An arginine at the end of a helix stands out in this binding site, a positive charge beside a largely hydrophobic surface. It belongs to the target, an HTH arsR-type domain-containing protein from Alphaproteobacteria.

Target sequence: MNASAAAKVFAELGNETRLAVLLLLIRSGKEGLSIADIQSHLEIPLSTLSFHIQALAGADLIERERHGRMVMCRPNFDVLNEAVTYLKRECCVGVPARRRQAAE

Starting minibinder, 80 residues: SKFERRLKRNAKRLKALKKKYARKNPGGSSNKAAEIIFKLVESLIEDAMKAVENGEEYAYEDELLDSIDLLLDVLAEMIQ

Computed backbone of the complex, before any changes:
Amino acid sequence: MNASAAAKVFAELGNETRLAVLLLLIRSGKEGLSIADIQSHLEIPLSTLSFHIQALAGADLIERERHGRMVMCRPNFDVLNEAVTYLKRECCVGVPARRRQAAE
Amino acid sequence: SKFERRLKRNAKRLKALKKKYARKNPGGSSNKAAEIIFKLVESLIEDAMKAVENGEEYAYEDELLDSIDLLLDVLAEMIQ
């Protein structure tokens, strides 16, 4: 993952609605949710939701899969973890933080 | 459960990191990346704790815990 891709992930996560969408998907199970299900839970206009879904998909934070006429959305933990790993690497400073703390 | 115990441990670690961050940034948000990560971890833990309280299964337990651990490590490095 490059700097541009990582920056996009964190920019998209800085929005409360997009974060709420992601959390809902994480809770929903591995089959995911349709866009209609997401809208029903969040109670926001479809155009607003569609904008945020496109933004999340643009950062690869969610995966979309067509099942007939429905689009199922799922969270992409691999992308989230890659972006966080990139950020940790680019902090470049702290030497000691890699050690696990002892219990207590 | 193991999930619940790790979530509680992570919540404690987050609380300590928030205190340290507040001491180092008394005037507000000077580090937007740290604040986004704090909000994300906070939301992940709160949502998962609600599922535990309600006796609900959480589909992504291992993935969630791994992501939270990594995010907390990043926060710890950022505010040193």

The binder meets the target through its second and third helices and the loop between them. All structures and binding effects here are inferred by computation, not observed. Each candidate makes replacements in the binder and is compared with the baseline, the best design so far.

## Position 47

What follows from Asp47Thr, in the second helix? Predicted binding is reduced. Aspartate forms a salt bridge with the target's Arg27, whereas the threonine candidate cannot be placed reliably. Removing that charge pairing may be the cause. The starting design remains the baseline.

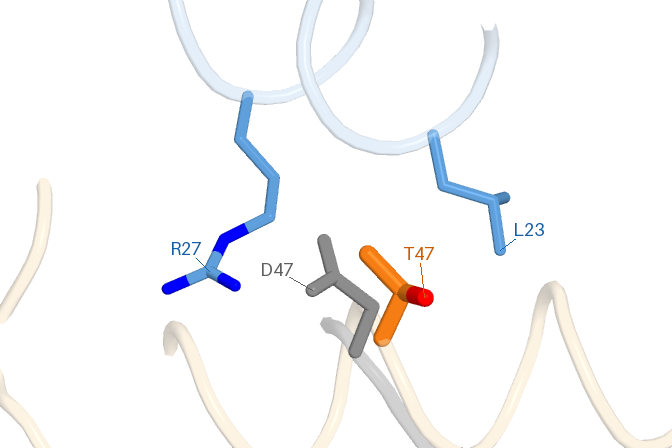
Asp47Thr near the target's Leu23 and Arg27, with the old side chain gray, the new one orange and target residues blue. Here and below, any dashes link polar atoms that lie close in one sampled model; the discussion ignores those that don't recur across predictions.

## Positions 33 and 37

How do Ala33Ile and Ile37Leu fare together? They bring a large predicted gain. Alanine has no steady contact, but isoleucine reaches the target's Leu87, and Leu37 adds Leu87 to the existing contact with the target's Phe10. Fuller burial of this hydrophobic patch probably helps, though the credit cannot be divided. Both carry forward.

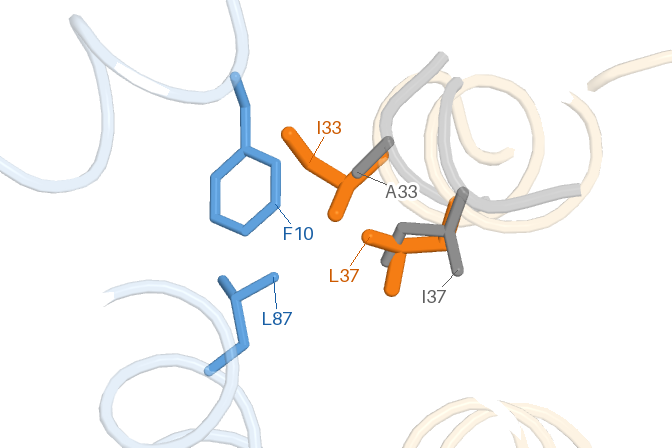
Ala33Ile and Ile37Leu beside the target's Phe10 and Leu87.

## Positions 33 and 78

What about Ile33Arg with Met78Ser? The pair is strongly disfavored by the calculation, and no dependable arrangement emerges. In the baseline, these residues rest on the target's Leu87 and Cys91, respectively. Charged or polar groups likely suit those nonpolar partners poorly.

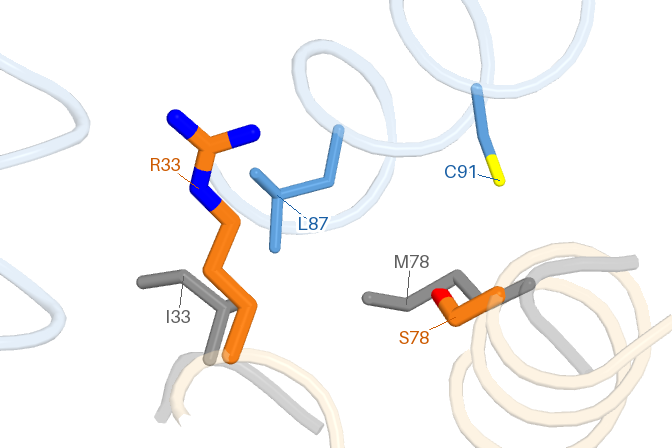
Ile33Arg and Met78Ser, overlaid on the baseline pose, near the target's Leu87 and Cys91.

## Position 37

Does Leu37Met make a difference? It comes out far ahead in the prediction. Methionine keeps leucine's partners, the target's Phe10 and Leu87, while the binder's Ile33 gains Phe10 and its Ile36 picks up the target's Leu13 and Gly14. The flexible, unbranched chain may let its neighbors settle closer. This becomes the baseline.

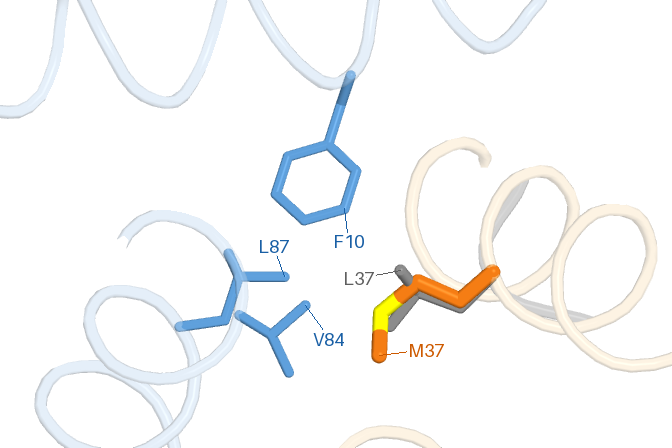
Leu37Met among the target's Phe10, Val84 and Leu87.

## Positions 36 and 40

What happens with Ile36Leu and Leu40Phe, both in the second helix? The result is a large predicted loss. Leu40 only grazes the target's Leu13, Leu19 and Leu80, while phenylalanine engages all three plus Leu22. However, position 36 loses the target's Gly14, and the binder's Glu56 loses a salt bridge to Arg27. The ring may fill space at the expense of the surrounding fit.

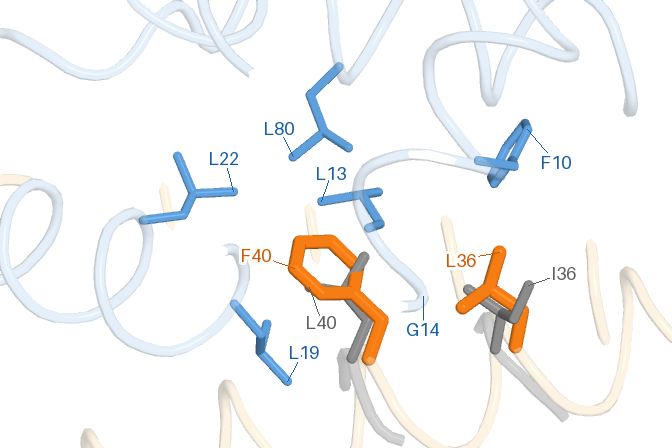
Ile36Leu and Leu40Phe with the target's Phe10, Leu13, Gly14, Leu19, Leu22 and Leu80.

## Positions 26, 50 and 64

Where do Pro26Ala, Lys50Glu and Leu64Thr lead? Predicted binding is improved. Lysine only brushes the target's Arg27, a like charge, whereas glutamate forms a salt bridge with it. Binder position 26 still has no steady contact, and 64 still skims the target's Ile26 and Phe77. The charge reversal is a plausible explanation, though it is not tested alone. All three enter the baseline.

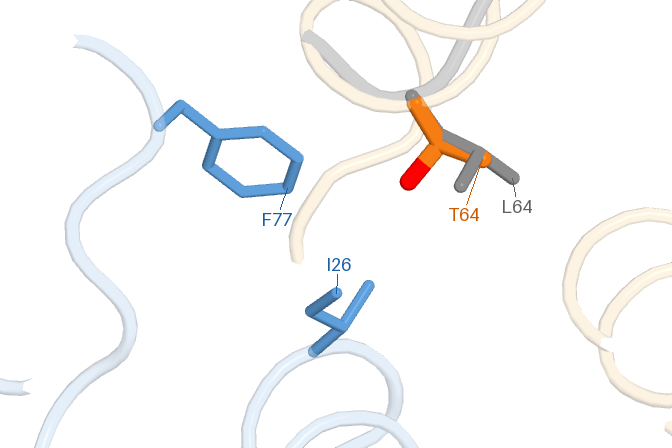
Leu64Thr beside the target's Ile26 and Phe77.

## Positions 15, 36 and 40

What if Lys15Glu accompanies Ile36Leu and Leu40Phe? The candidate comes out behind in the prediction. Position 15, in the first helix, has no steady contact either way. Phe40 again fits among the target's leucines, but Leu36 gives up Leu13 and Gly14, and the binder's Ile33 leaves Phe10. Those losses seem to outweigh the added packing.

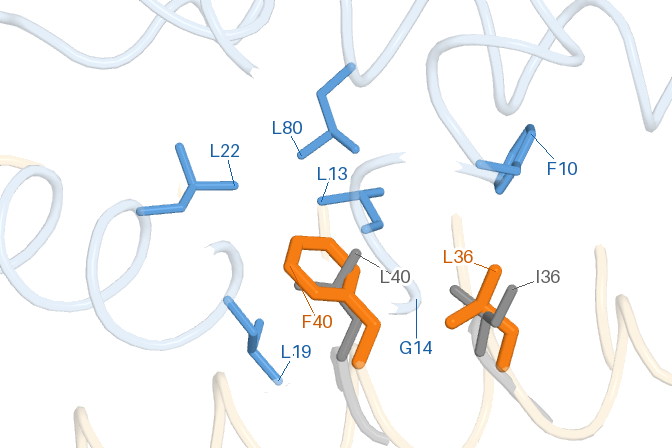
Ile36Leu and Leu40Phe near the target's Phe10, Leu13, Gly14 and Leu19.

## Positions 47 and 58

How does Asp47Thr do alongside Tyr58Met, in the connecting loop? Predicted binding is essentially unchanged, so the baseline stays. Threonine trades the salt bridge for simple contact with the target's Arg27. Methionine keeps the target's Ile26 but loses Arg27, and the binder's Ala59 gains the target's Lys30. With Glu50 now present, the charge at 47 may matter less.

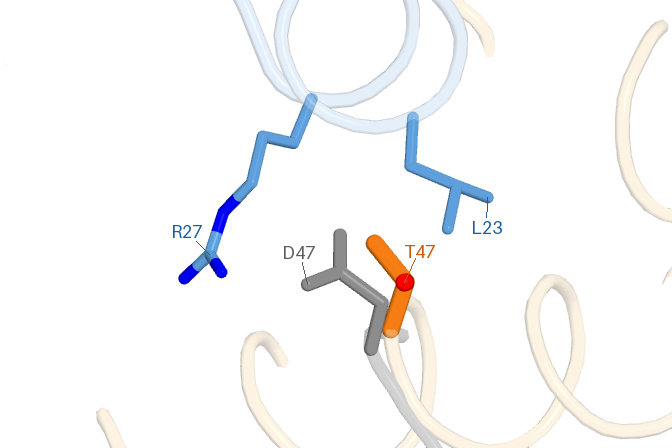
Asp47Thr next to the target's Leu23 and Arg27.

## Positions 36 and 47

And Ile36Leu paired with Asp47Thr? The prediction is about level, and neither is kept. Leu36 holds the target's Phe10 and Gly14 but not Leu13, while Thr47 again touches Arg27 without a salt bridge. Gains and losses elsewhere appear to cancel. Since Leu36 is tolerated here, the earlier losses may stem from Phe40 or from the combination.

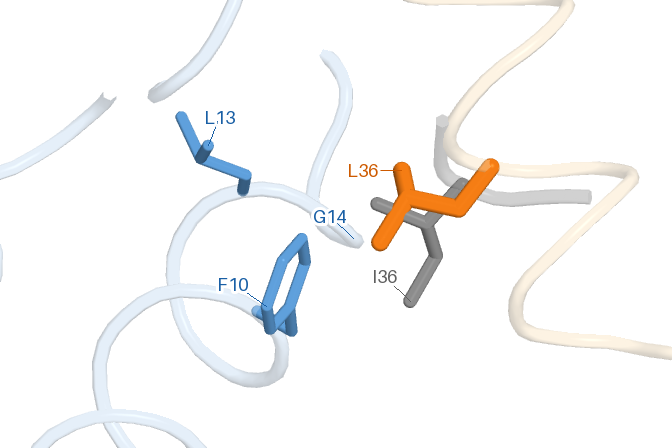
Ile36Leu against the target's Phe10, Leu13 and Gly14.

## Position 58

What does Tyr58Met do alone? Predicted binding is sharply reduced, with no trustworthy pose. Tyrosine's broad ring lies against the target's Ile26 and Arg27, a role methionine may fill less reliably. The contacts do not explain why the same replacement is tolerated alongside Asp47Thr.

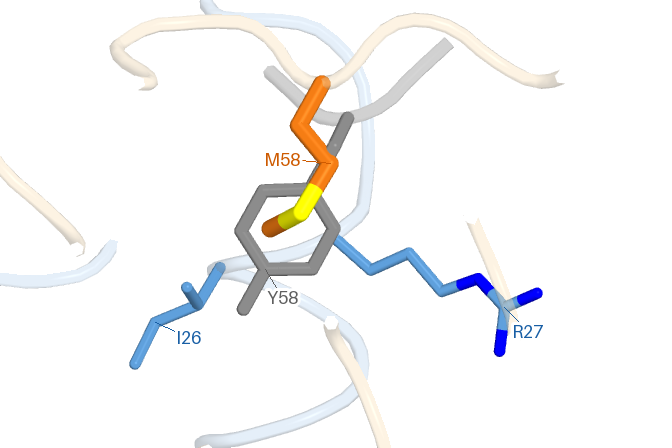
Tyr58Met, overlaid on the baseline pose, beside the target's Ile26 and Arg27.

## Position 51

What is the effect of Ala51Met, in the second helix? The calculation strongly disfavors it. Alanine sits at the fringe of the target's Arg27, and with methionine the binder's placement becomes uncertain. A longer side chain might crowd the arginine and its acidic partners.

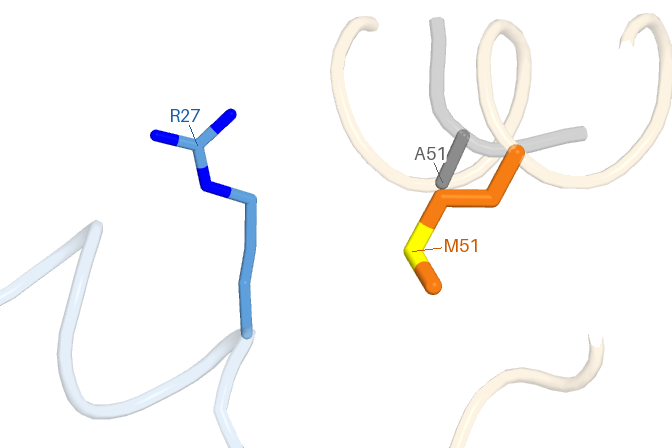
Ala51Met near the target's Arg27.

## Positions 33, 59 and 66

How do Ile33Val, Ala59Glu and Asp66Glu compare with the baseline? They come out far behind in the prediction and yield no reliable pose. Ile33 spans the target's Phe10 and Leu87, which valine may be too short to do. Ala59 makes a backbone hydrogen bond with the target's Arg27 and nestles against its Ser28 and Gly29, where glutamate may not fit. Asp66 has no steady contact. No single replacement can be blamed.

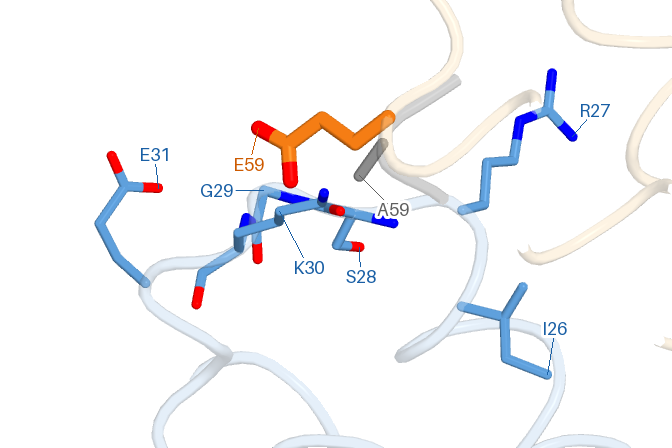
Ala59Glu, overlaid on the baseline pose, along the target's Ile26 to Glu31.

## Positions 67 and 73

What comes of Ser67Leu and Asp73Glu, in the third helix? There is no clear predicted gain or loss. Serine's hydrogen bond to the target's Asn81 gives way to leucine packing against Phe77 and Leu80. Glutamate reaches the target's Lys88 for a salt bridge that aspartate lacks in this baseline. The exchanges may offset one another, and neither is adopted.

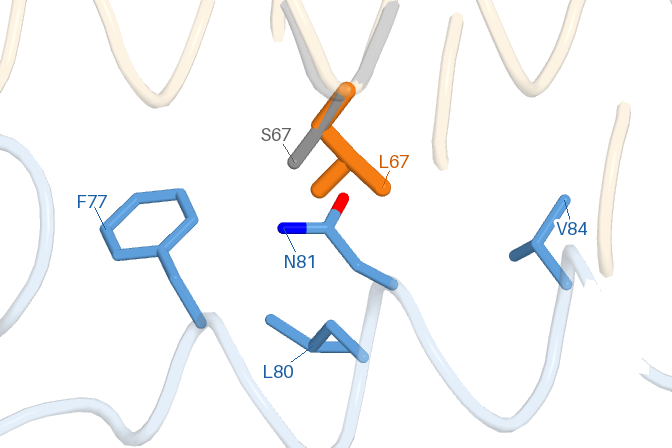
Ser67Leu among the target's Phe77, Leu80, Asn81 and Val84.

## Positions 34, 64 and 77

Do Ala34Ile, Thr64Ile and Glu77Met shift the balance? Predicted binding barely moves, leaving the baseline in place. Position 34 stays without a steady partner. Ile64 firms up threonine's glancing contact with the target's Ile26 and Phe77, and the binder's Met77 newly meets the target's Lys88 and Cys91. Meanwhile the binder's Leu44 loses the target's Leu23, perhaps offsetting the extra packing.

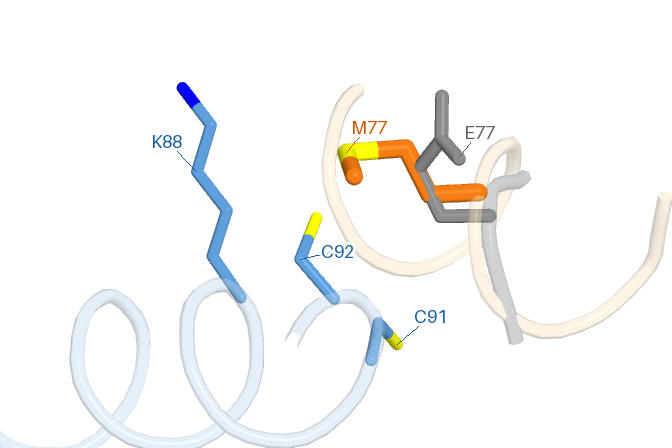
Glu77Met beside the target's Lys88, Cys91 and Cys92.

## Positions 51, 70 and 78

What results from Ala51Pro, Leu70Phe and Met78Ile? A large predicted loss follows, and the complex cannot be modelled with confidence. In the baseline, Leu70 lies on the target's Asn81 and Val84, while Ala51 and Met78 only graze Arg27 and Cys91, respectively. Proline could distort the second helix, or phenylalanine could crowd the interface, but these effects are not separated.

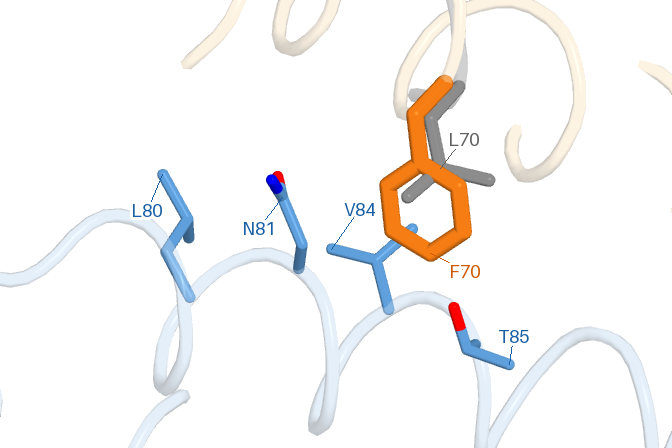
Leu70Phe, overlaid on the baseline pose, near the target's Leu80, Asn81, Val84 and Thr85.

## Positions 36 and 40 revisited

How do Ile36Leu and Leu40Phe fare by themselves on the present baseline? They are heavily disfavored by the calculation. The binder shifts, Phe40 now meets the target's Phe10 and Leu13, and Leu36 retains only Phe10. The binder's Ile33 and Ala59 each lose a contact, and its Glu63 loses a salt bridge to the target's Lys30. The added bulk seems to unseat distant parts of the interface.

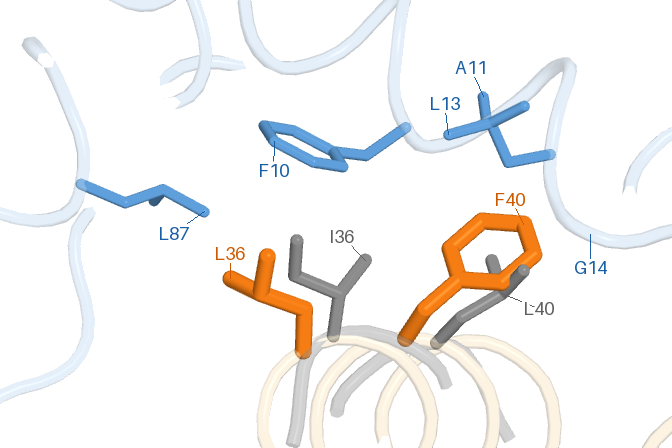
Ile36Leu and Leu40Phe near the target's Phe10, Leu13 and Gly14, with the baseline binder overlaid on the new pose.

## What the target wants

The best design carries Pro26Ala, Ala33Ile, Ile37Met, Lys50Glu and Leu64Thr. It comes out far ahead of the start in the prediction, with a confidently modelled interface.

Its sequence: SKFERRLKRNAKRLKALKKKYARKNAGGSSNKIAEIMFKLVESLIEDAMEAVENGEEYAYEDETLDSIDLLLDVLAEMIQ

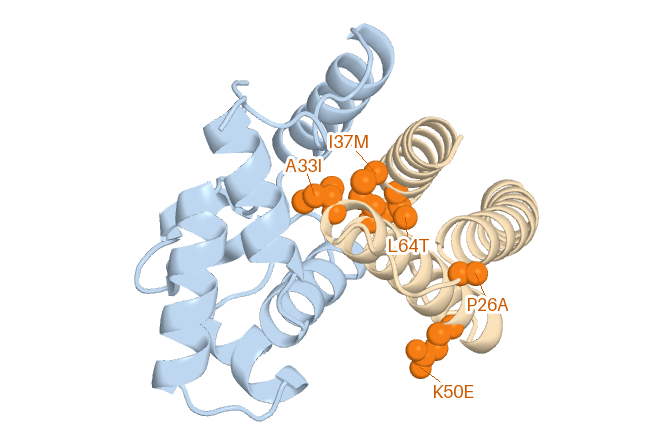
The whole final complex, with the target pale blue, the binder pale orange and side chains that differ from the start as orange spheres.

The predictions favor hydrophobic side chains at binder positions 33, 36 and 37 (isoleucine, isoleucine and methionine), covering the target's Phe10, Leu13, Gly14 and Leu87. Around the target's Arg27 they favor acidic partners, Asp47 and Glu50, although the aspartate appears dispensable in some later combinations.

In the binder's loop, aromatic Tyr58 and Tyr60 cover the target's Ile26, with Tyr60 also reaching Phe77, while small Ala59 allows close backbone contact. From the third helix, Glu63 pairs with the target's Lys30, and nonpolar Leu70, Leu71 and Val74 surround its Val84. Most of these modelled contacts are not tested individually.

The calculations argue against enlarging Ala51, replacing Tyr58 alone with methionine, and combining Leu36 with Phe40. Less certainly, they discourage charge at 33 and bulk at 59 or 70. Extra contacts do not by themselves improve predicted binding, so the existing fit is worth preserving.